User: The target is a putative pre-16S rRNA nuclease from a Candidatus Saccharibacteria bacterium.

Target sequence: MASTTMQTQINNIFGLDVGNKRVGIAMANTLARLSSPHITLVRDEEFWSKLDNLISEEMVSVLVVGLPRNLDGEDTAQTLATREFVAELKEHFSGEIVMQDEALTSIKAEQELSSRKTQFSKADIDSLAATYILDDYLNEMARG

Starting minibinder: YERVVAAFDKLLSLLRTSRGEERSQILDAAFATLKTGYQKARFADPEESRKLERYLERILGELVEIAREVRGPGAAERLYRALREFIAKVRAQ

This is the structural model for those sequences.
Amino acid sequence: MASTTMQTQINNIFGLDVGNKRVGIAMANTLARLSSPHITLVRDEEFWSKLDNLISEEMVSVLVVGLPRNLDGEDTAQTLATREFVAELKEHFSGEIVMQDEALTSIKAEQELSSRKTQFSKADIDSLAATYILDDYLNEMARG
Amino acid sequence: YERVVAAFDKLLSLLRTSRGEERSQILDAAFATLKTGYQKARFADPEESRKLERYLERILGELVEIAREVRGPGAAERLYRALREFIAKVRAQ
């Protein structure tokens, strides 16, 4: 890496909220460190090709995957399912994959959207939940 | 809203003081951040959303002008159209 890469190295990042049927995706970059909902993909036969296309299109170099645990920090069935997803993800993505501990993100997203009255889809809830995962990751990076 | 403004204050300052390939890379990040801003506006309450979108429209204009300088008028026009399509898609959701 050249000496200028620290100041000009801009990484595009997806945050992933992995569910059984859908994956909510949020996007940010390391320069602005501002996250937003991006899209939610259905985990169908085309999921991996669609994810590959999104990663390539947005030039993503880091994937932050939410690792749901209960409030005591113990693994659940969803935790194990997420670890299996990450193992498969490593076969499709050669860049950096970070697992970010998280709890209650979908509940927080649902509560936030219901208070706003606007009609939001299940996909909107999933992509918004992914922003909480990405925000936590970015905040931890800032603290070092 | 404040976080979006702070992000663009930083990005615009960097665009002012950078050159060449670095400036082009920062411009790419700025456009990605603009898309982020419109997505965040979609999830804000109506009053905050209007305030944010008004701000983002000004930023959009500034970034397109910089793109014209950096990449030429053709590239800037294509970028503007892509951004307007993105914004329309976000608003239709």

Model: All structures and binding effects here are computational predictions, not experimental measurements.

User: The first round is Q39E+D45N in the binder. Q39, on helix 2, rests against target S36, and loop residue D45 grazes target R116. Is the pair likely to hurt the interaction?

Model: Yes, it likely does. The variant has no reliable docked pose, so its contacts are unknown and neither substitution can be singled out. The starting design remains the incumbent.

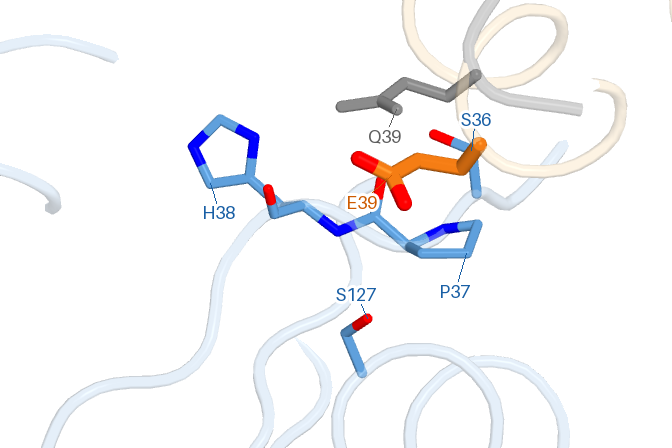
Q39E, laid onto the earlier pose, near target S36, P37, H38 and S127, with the old side chain gray, the new orange and target residues blue. Here and below, any dashes link polar atoms that lie close in one sampled model; only those that persist from model to model count as bonds in the text.

User: Loop residue A44 also brushes target R116. Is binding lower or higher after A44Y?

Model: Lower, by prediction, again without a trustworthy pose. The loop may lack room for a ring, though no contacts confirm this.

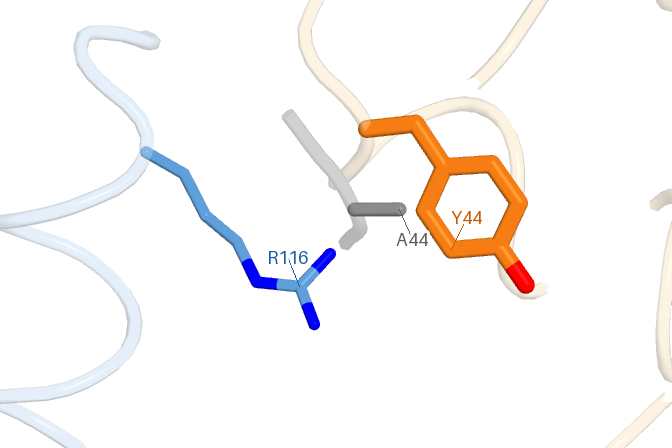
A44Y beside target R116.

User: R3, on helix 1, grazes target R33, L34 and D135; A32, on helix 2, grazes target N29. Does R3K+A32N raise, lower or preserve binding?

Model: It raises predicted binding, giving a new incumbent. K3 skims target L34, and N32 skims target N12, M27, N29 and E58. Binder K35 gains a salt bridge to target E58, while binder A29 leaves target I10 and hydrogen-bonds through its backbone to target N29. These polar links may help, but the credit belongs to the pair.

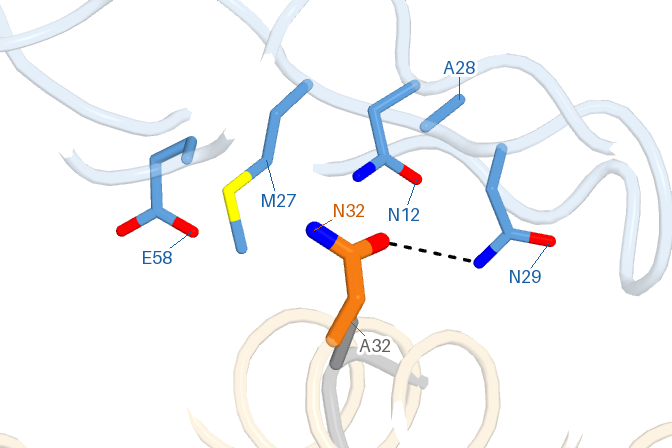
A32N among target N12, M27, A28, N29 and E58.

User: E48, on helix 3, has no lasting target contact. Does E48A favour binding or disfavour it?

Model: It strongly disfavours it in the model, leaving no dependable pose. The contacts do not explain why.

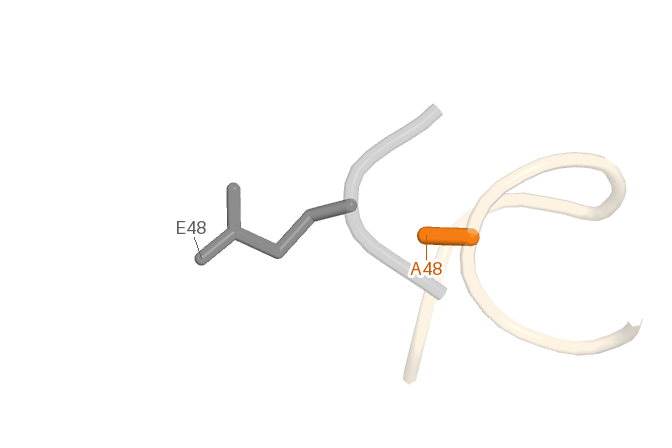
E48A, with no target residue close enough to draw.

User: T36, on helix 2, lies against target L34, S35 and S36. Does T36I retain, exceed or fall short of the incumbent's binding?

Model: It is predicted to exceed it and is carried forward. I36 keeps those contacts and adds target M27 and A28. Isoleucine is branched like threonine but larger and nonpolar, so it probably fills this partly hydrophobic patch better.

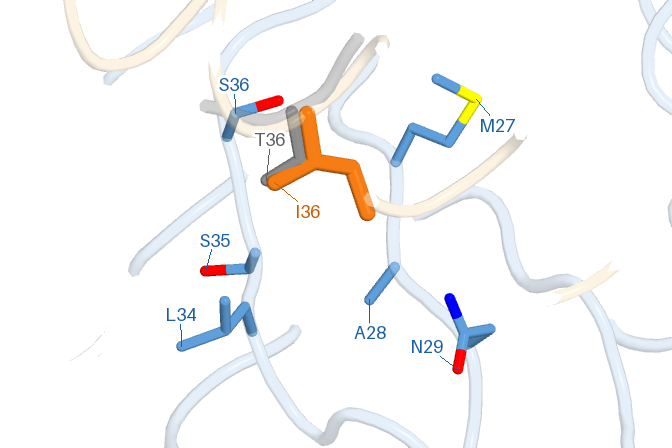
T36I among target M27, A28, N29, L34, S35 and S36.

User: Q39 now leans on target P37 and hydrogen-bonds to the backbone of target H38. Is Q39R a poorer binder than the incumbent?

Model: Yes, it is predicted to be poorer. R39 keeps that bond and packs against H38, but binder K35 and I36 both lose target M27, and binder K10 nears the like-charged target R33. The longer side chain may shift helix 2.

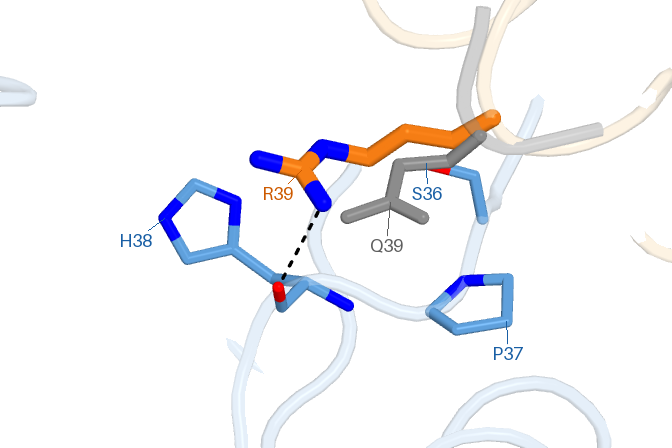
Q39R near target S36, P37 and H38.

User: Binder N32 now hydrogen-bonds to target N29. Is N32A likely to hurt?

Model: No, the interaction probably stays the same, and N32 is kept. A32 only grazes target N12, M27 and N29, and binder T33 also loses its bond to N29. Those bonds seem dispensable in this design.

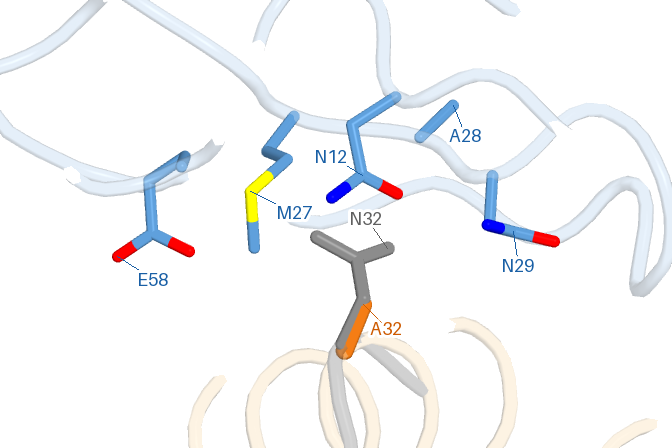
N32A among target N12, M27, A28, N29 and E58.

User: K35, on helix 2, lies against target M27 and forms a salt bridge with target E58. Is binding lower or higher after K35L?

Model: It is computed to be lower. L35 makes no lasting contact. Lysine probably suits this site because its carbon chain covers methionine while its charged tip reaches glutamate.

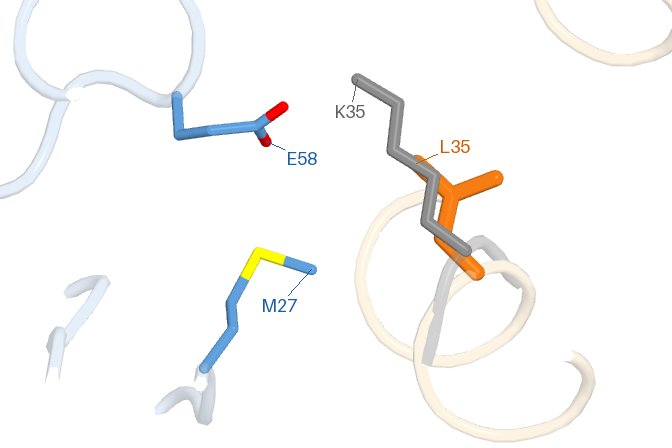
K35L near target M27 and E58.

User: D28, on helix 2, just reaches target M59. Does D28H raise, lower or preserve binding?

Model: It lowers predicted binding. H28 hydrogen-bonds to target N12 and rests on M59, but binder A29 loses target L31. The new contacts may come at the expense of hydrophobic packing.

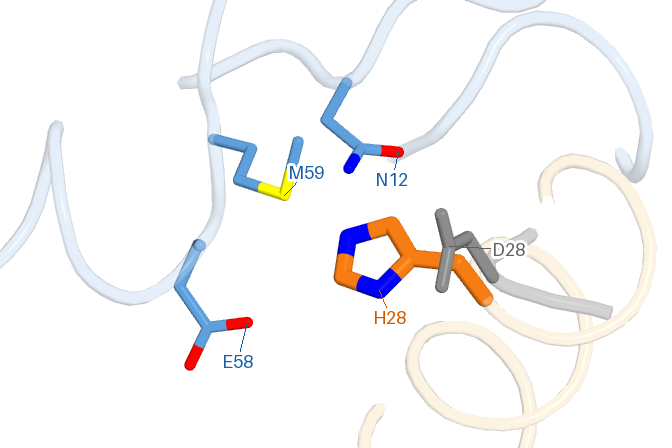
D28H near target N12, E58 and M59.

User: F43, on helix 2, nestles among target P37, L113, F120, D124 and L128, and its backbone hydrogen-bonds to target R116. Does F43N favour binding or disfavour it?

Model: It heavily disfavours it, by prediction. N43 merely brushes P37 and R116, binder I36 loses target S36, and binder Q39 rearranges. A small polar amide presumably cannot fill the largely hydrophobic pocket that holds the ring.

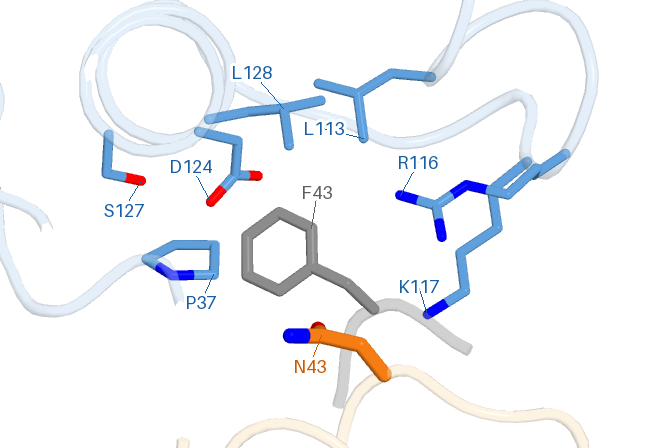
F43N among target P37, L113, R116, K117, D124, S127 and L128.

User: L14, on helix 1, sits against target L31. Does L14F retain, exceed or fall short of the incumbent's binding?

Model: It retains it in the model, so L14 stays. F14 keeps L31 and adds target M6, while binder Q39 shifts toward target M27 and S36. Either hydrophobic side chain seems sufficient.

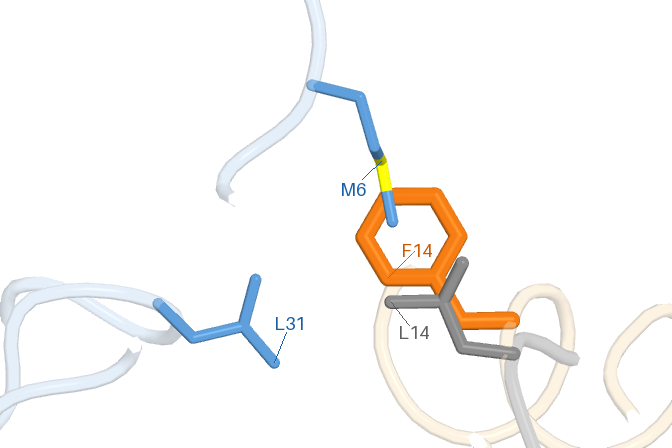
L14F beside target M6 and L31.

User: Q39 still contacts target P37 and the H38 backbone. Is Q39H a poorer binder than the incumbent?

Model: Yes, the prediction is poorer. H39 packs against and hydrogen-bonds to both residues, yet binder K35 loses target M27 and binder F43 loses target F120. Like arginine, the ring may unsettle neighbouring contacts.

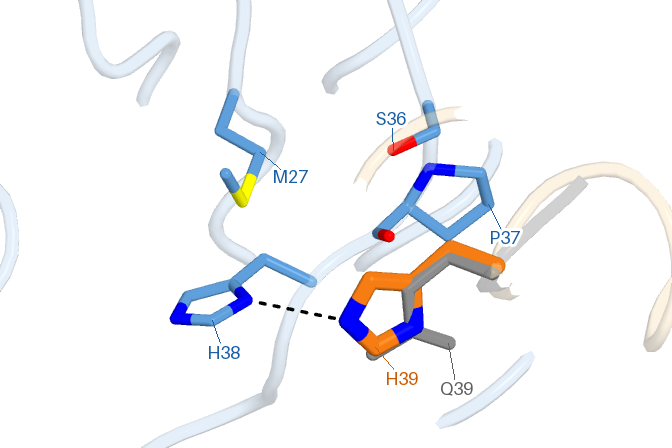
Q39H near target M27, S36, P37 and H38.

User: K10, on helix 1, hydrogen-bonds to the backbone of target L31. Is K10W likely to hurt?

Model: No, binding is expected to stay level, and K10 remains. W10 packs against L31 instead, and binder E22 reaches target M6. The packing may offset the lost bond.

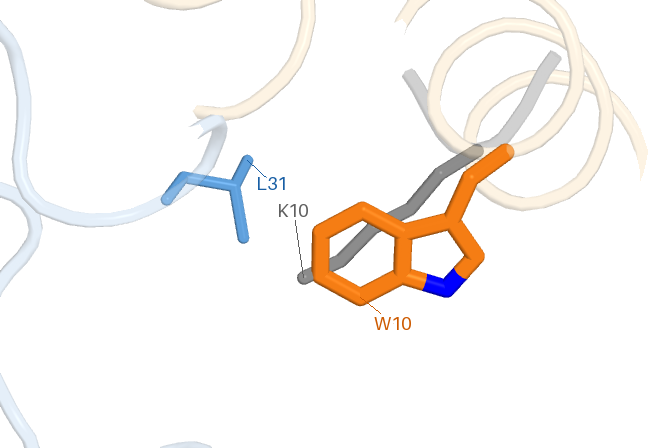
K10W beside target L31.

User: Y1, at the binder's N-terminus, has no persistent target contact. Is binding lower or higher after Y1N?

Model: Predicted binding is much higher, making this the incumbent. N1 has no persistent contact either. Binder Q39 moves toward target M27 and S36, but it did so with L14F without benefit, so the contacts leave the gain unexplained.

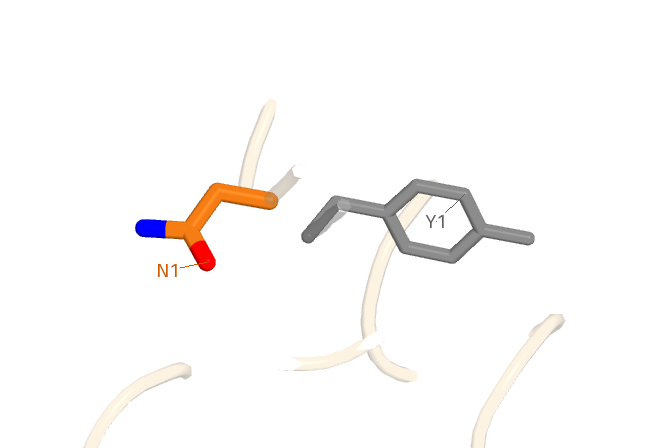
Y1N, with no target residue close enough to draw.

User: Q39 now lies against target M27 and S36 and hydrogen-bonds to target S36, H38 and the P37 backbone. Does Q39R raise, lower or preserve binding in this setting?

Model: It lowers predicted binding sharply. R39 engages only H38, and binder F43 loses target F120. Glutamine's amide, which both donates and accepts hydrogen bonds, seems to fit here without disturbing its neighbours.

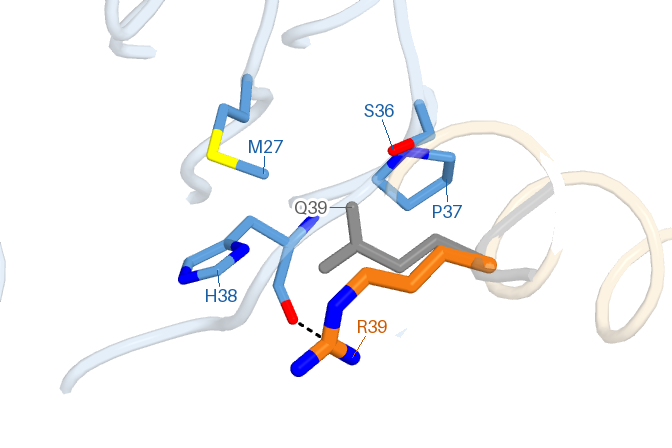
Q39R near target M27, S36, P37 and H38.

User: Q25, on helix 2, skims target M6 and I10. Does Q25M favour binding or disfavour it?

Model: Neither, the model suggests, so Q25 stays. M25 only brushes I10, probably too lightly for its hydrophobicity to matter.

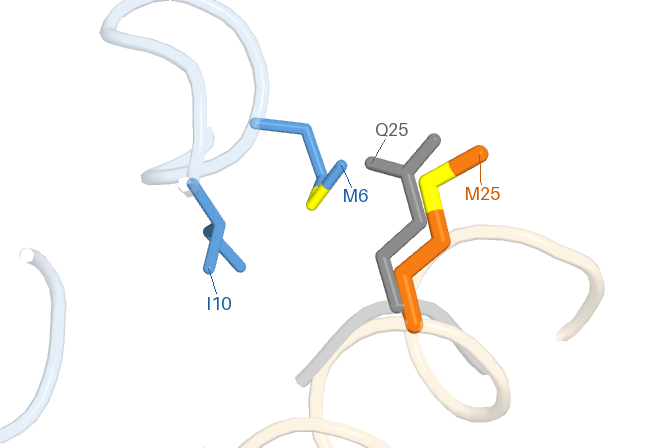
Q25M near target M6 and I10.

User: K40, on helix 2, hydrogen-bonds to the backbone of target S35 and rests on target S36. Does K40F retain, exceed or fall short of the incumbent's binding?

Model: It is predicted to fall short. F40 hardly reaches either serine, and binder Q39 loses target M27 and S36. Phenylalanine cannot donate lysine's hydrogen bond, which probably matters on this polar stretch.

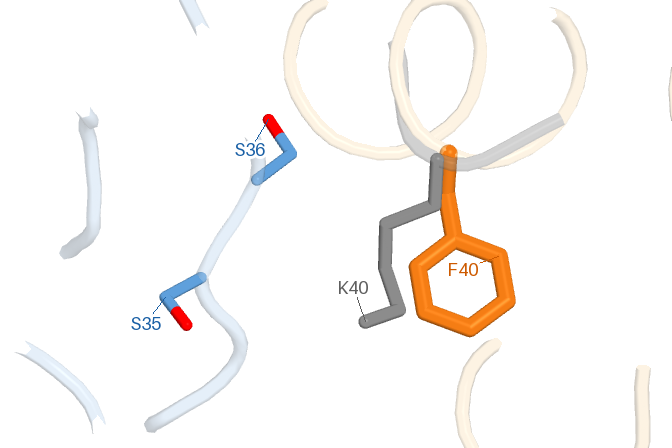
K40F beside target S35 and S36.

User: A7, on helix 1, sits against target L34, and A29, on helix 2, against target L31. Is A7I+A29I a poorer binder than the incumbent?

Model: Yes, far poorer by prediction. I7 adds target A32, and I29 adds target I10 and N29, but binder K10 and I26 lose target L31, and binder Q39 loses target M27. The added bulk may pry the helices from the target, though neither substitution is tested alone.

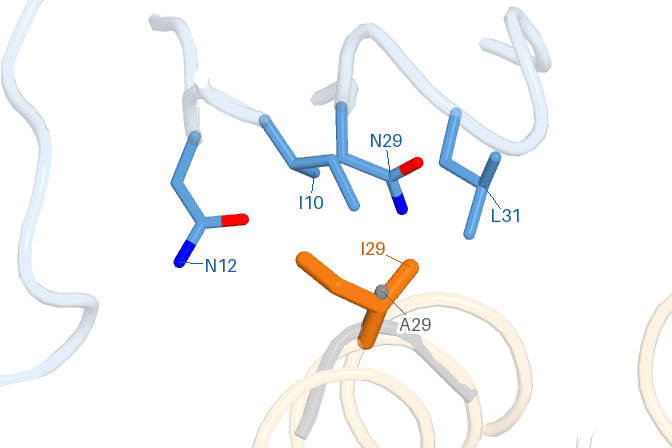
A29I near target I10, N12, N29 and L31.

User: Binder A29 still rests on target L31. Is A29Q likely to hurt?

Model: Yes, it likely hurts a great deal. Q29 keeps L31, adds target I10 and N29, and hydrogen-bonds to target N12, but binder Q39 loses target M27 and S36. Both larger residues at position 29 appear in much weaker predicted binders, suggesting that space is tight.

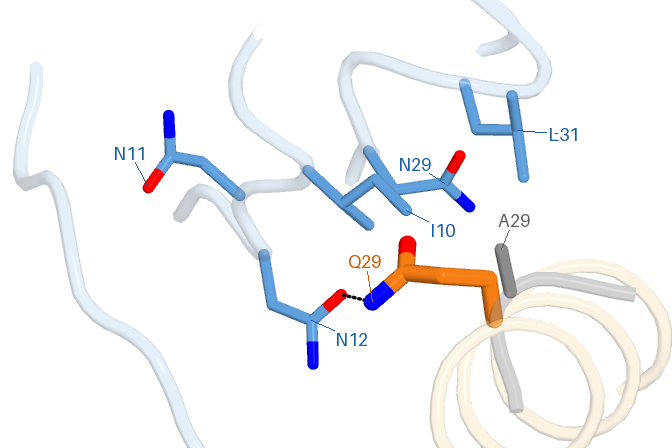
A29Q near target I10, N11, N12, N29 and L31.

User: Which design is best overall?

Model: The one carrying Y1N+R3K+A32N+T36I, which has a confidently modelled interface and far better predicted binding than the start.

Final sequence: NEKVVAAFDKLLSLLRTSRGEERSQILDAAFNTLKIGYQKARFADPEESRKLERYLERILGELVEIAREVRGPGAAERLYRALREFIAKVRAQ

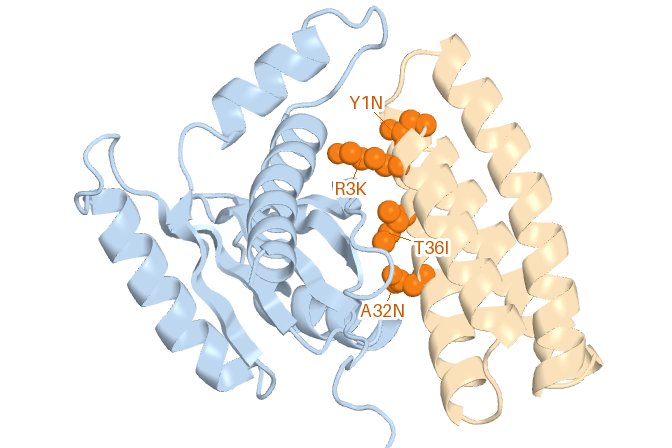
The final complex, with the target pale blue, the binder pale orange and side chains that differ from the start as orange spheres.

User: What does this target want from a binder?

Model: The predictions favour an interface carried mainly by binder helix 2, with aromatic F43 in the pocket around target P37, F120 and L128, and hydrophobic I36 across target M27, A28 and L34. Binder L11, L14, I26 and a small A29 surround target L31, with A7 against target L34.

Among polar residues, they favour binder Q39 beside target S36 to H38, K35 facing target E58, and K40 reaching the target S35 backbone. Binder R42 and D45 also form salt bridges with target D124 and R116, respectively, though their individual worth is untested. Binder positions 10, 14, 25 and 32 tolerate the alternatives tried, while N1 and E48 are favoured for reasons the contacts do not reveal.

The predictions argue against a small polar residue at binder position 43, arginine or histidine at 39, hydrophobic replacements for K35 or K40, and added bulk at 28, 29 or 44. New contacts tend not to pay when they displace established ones.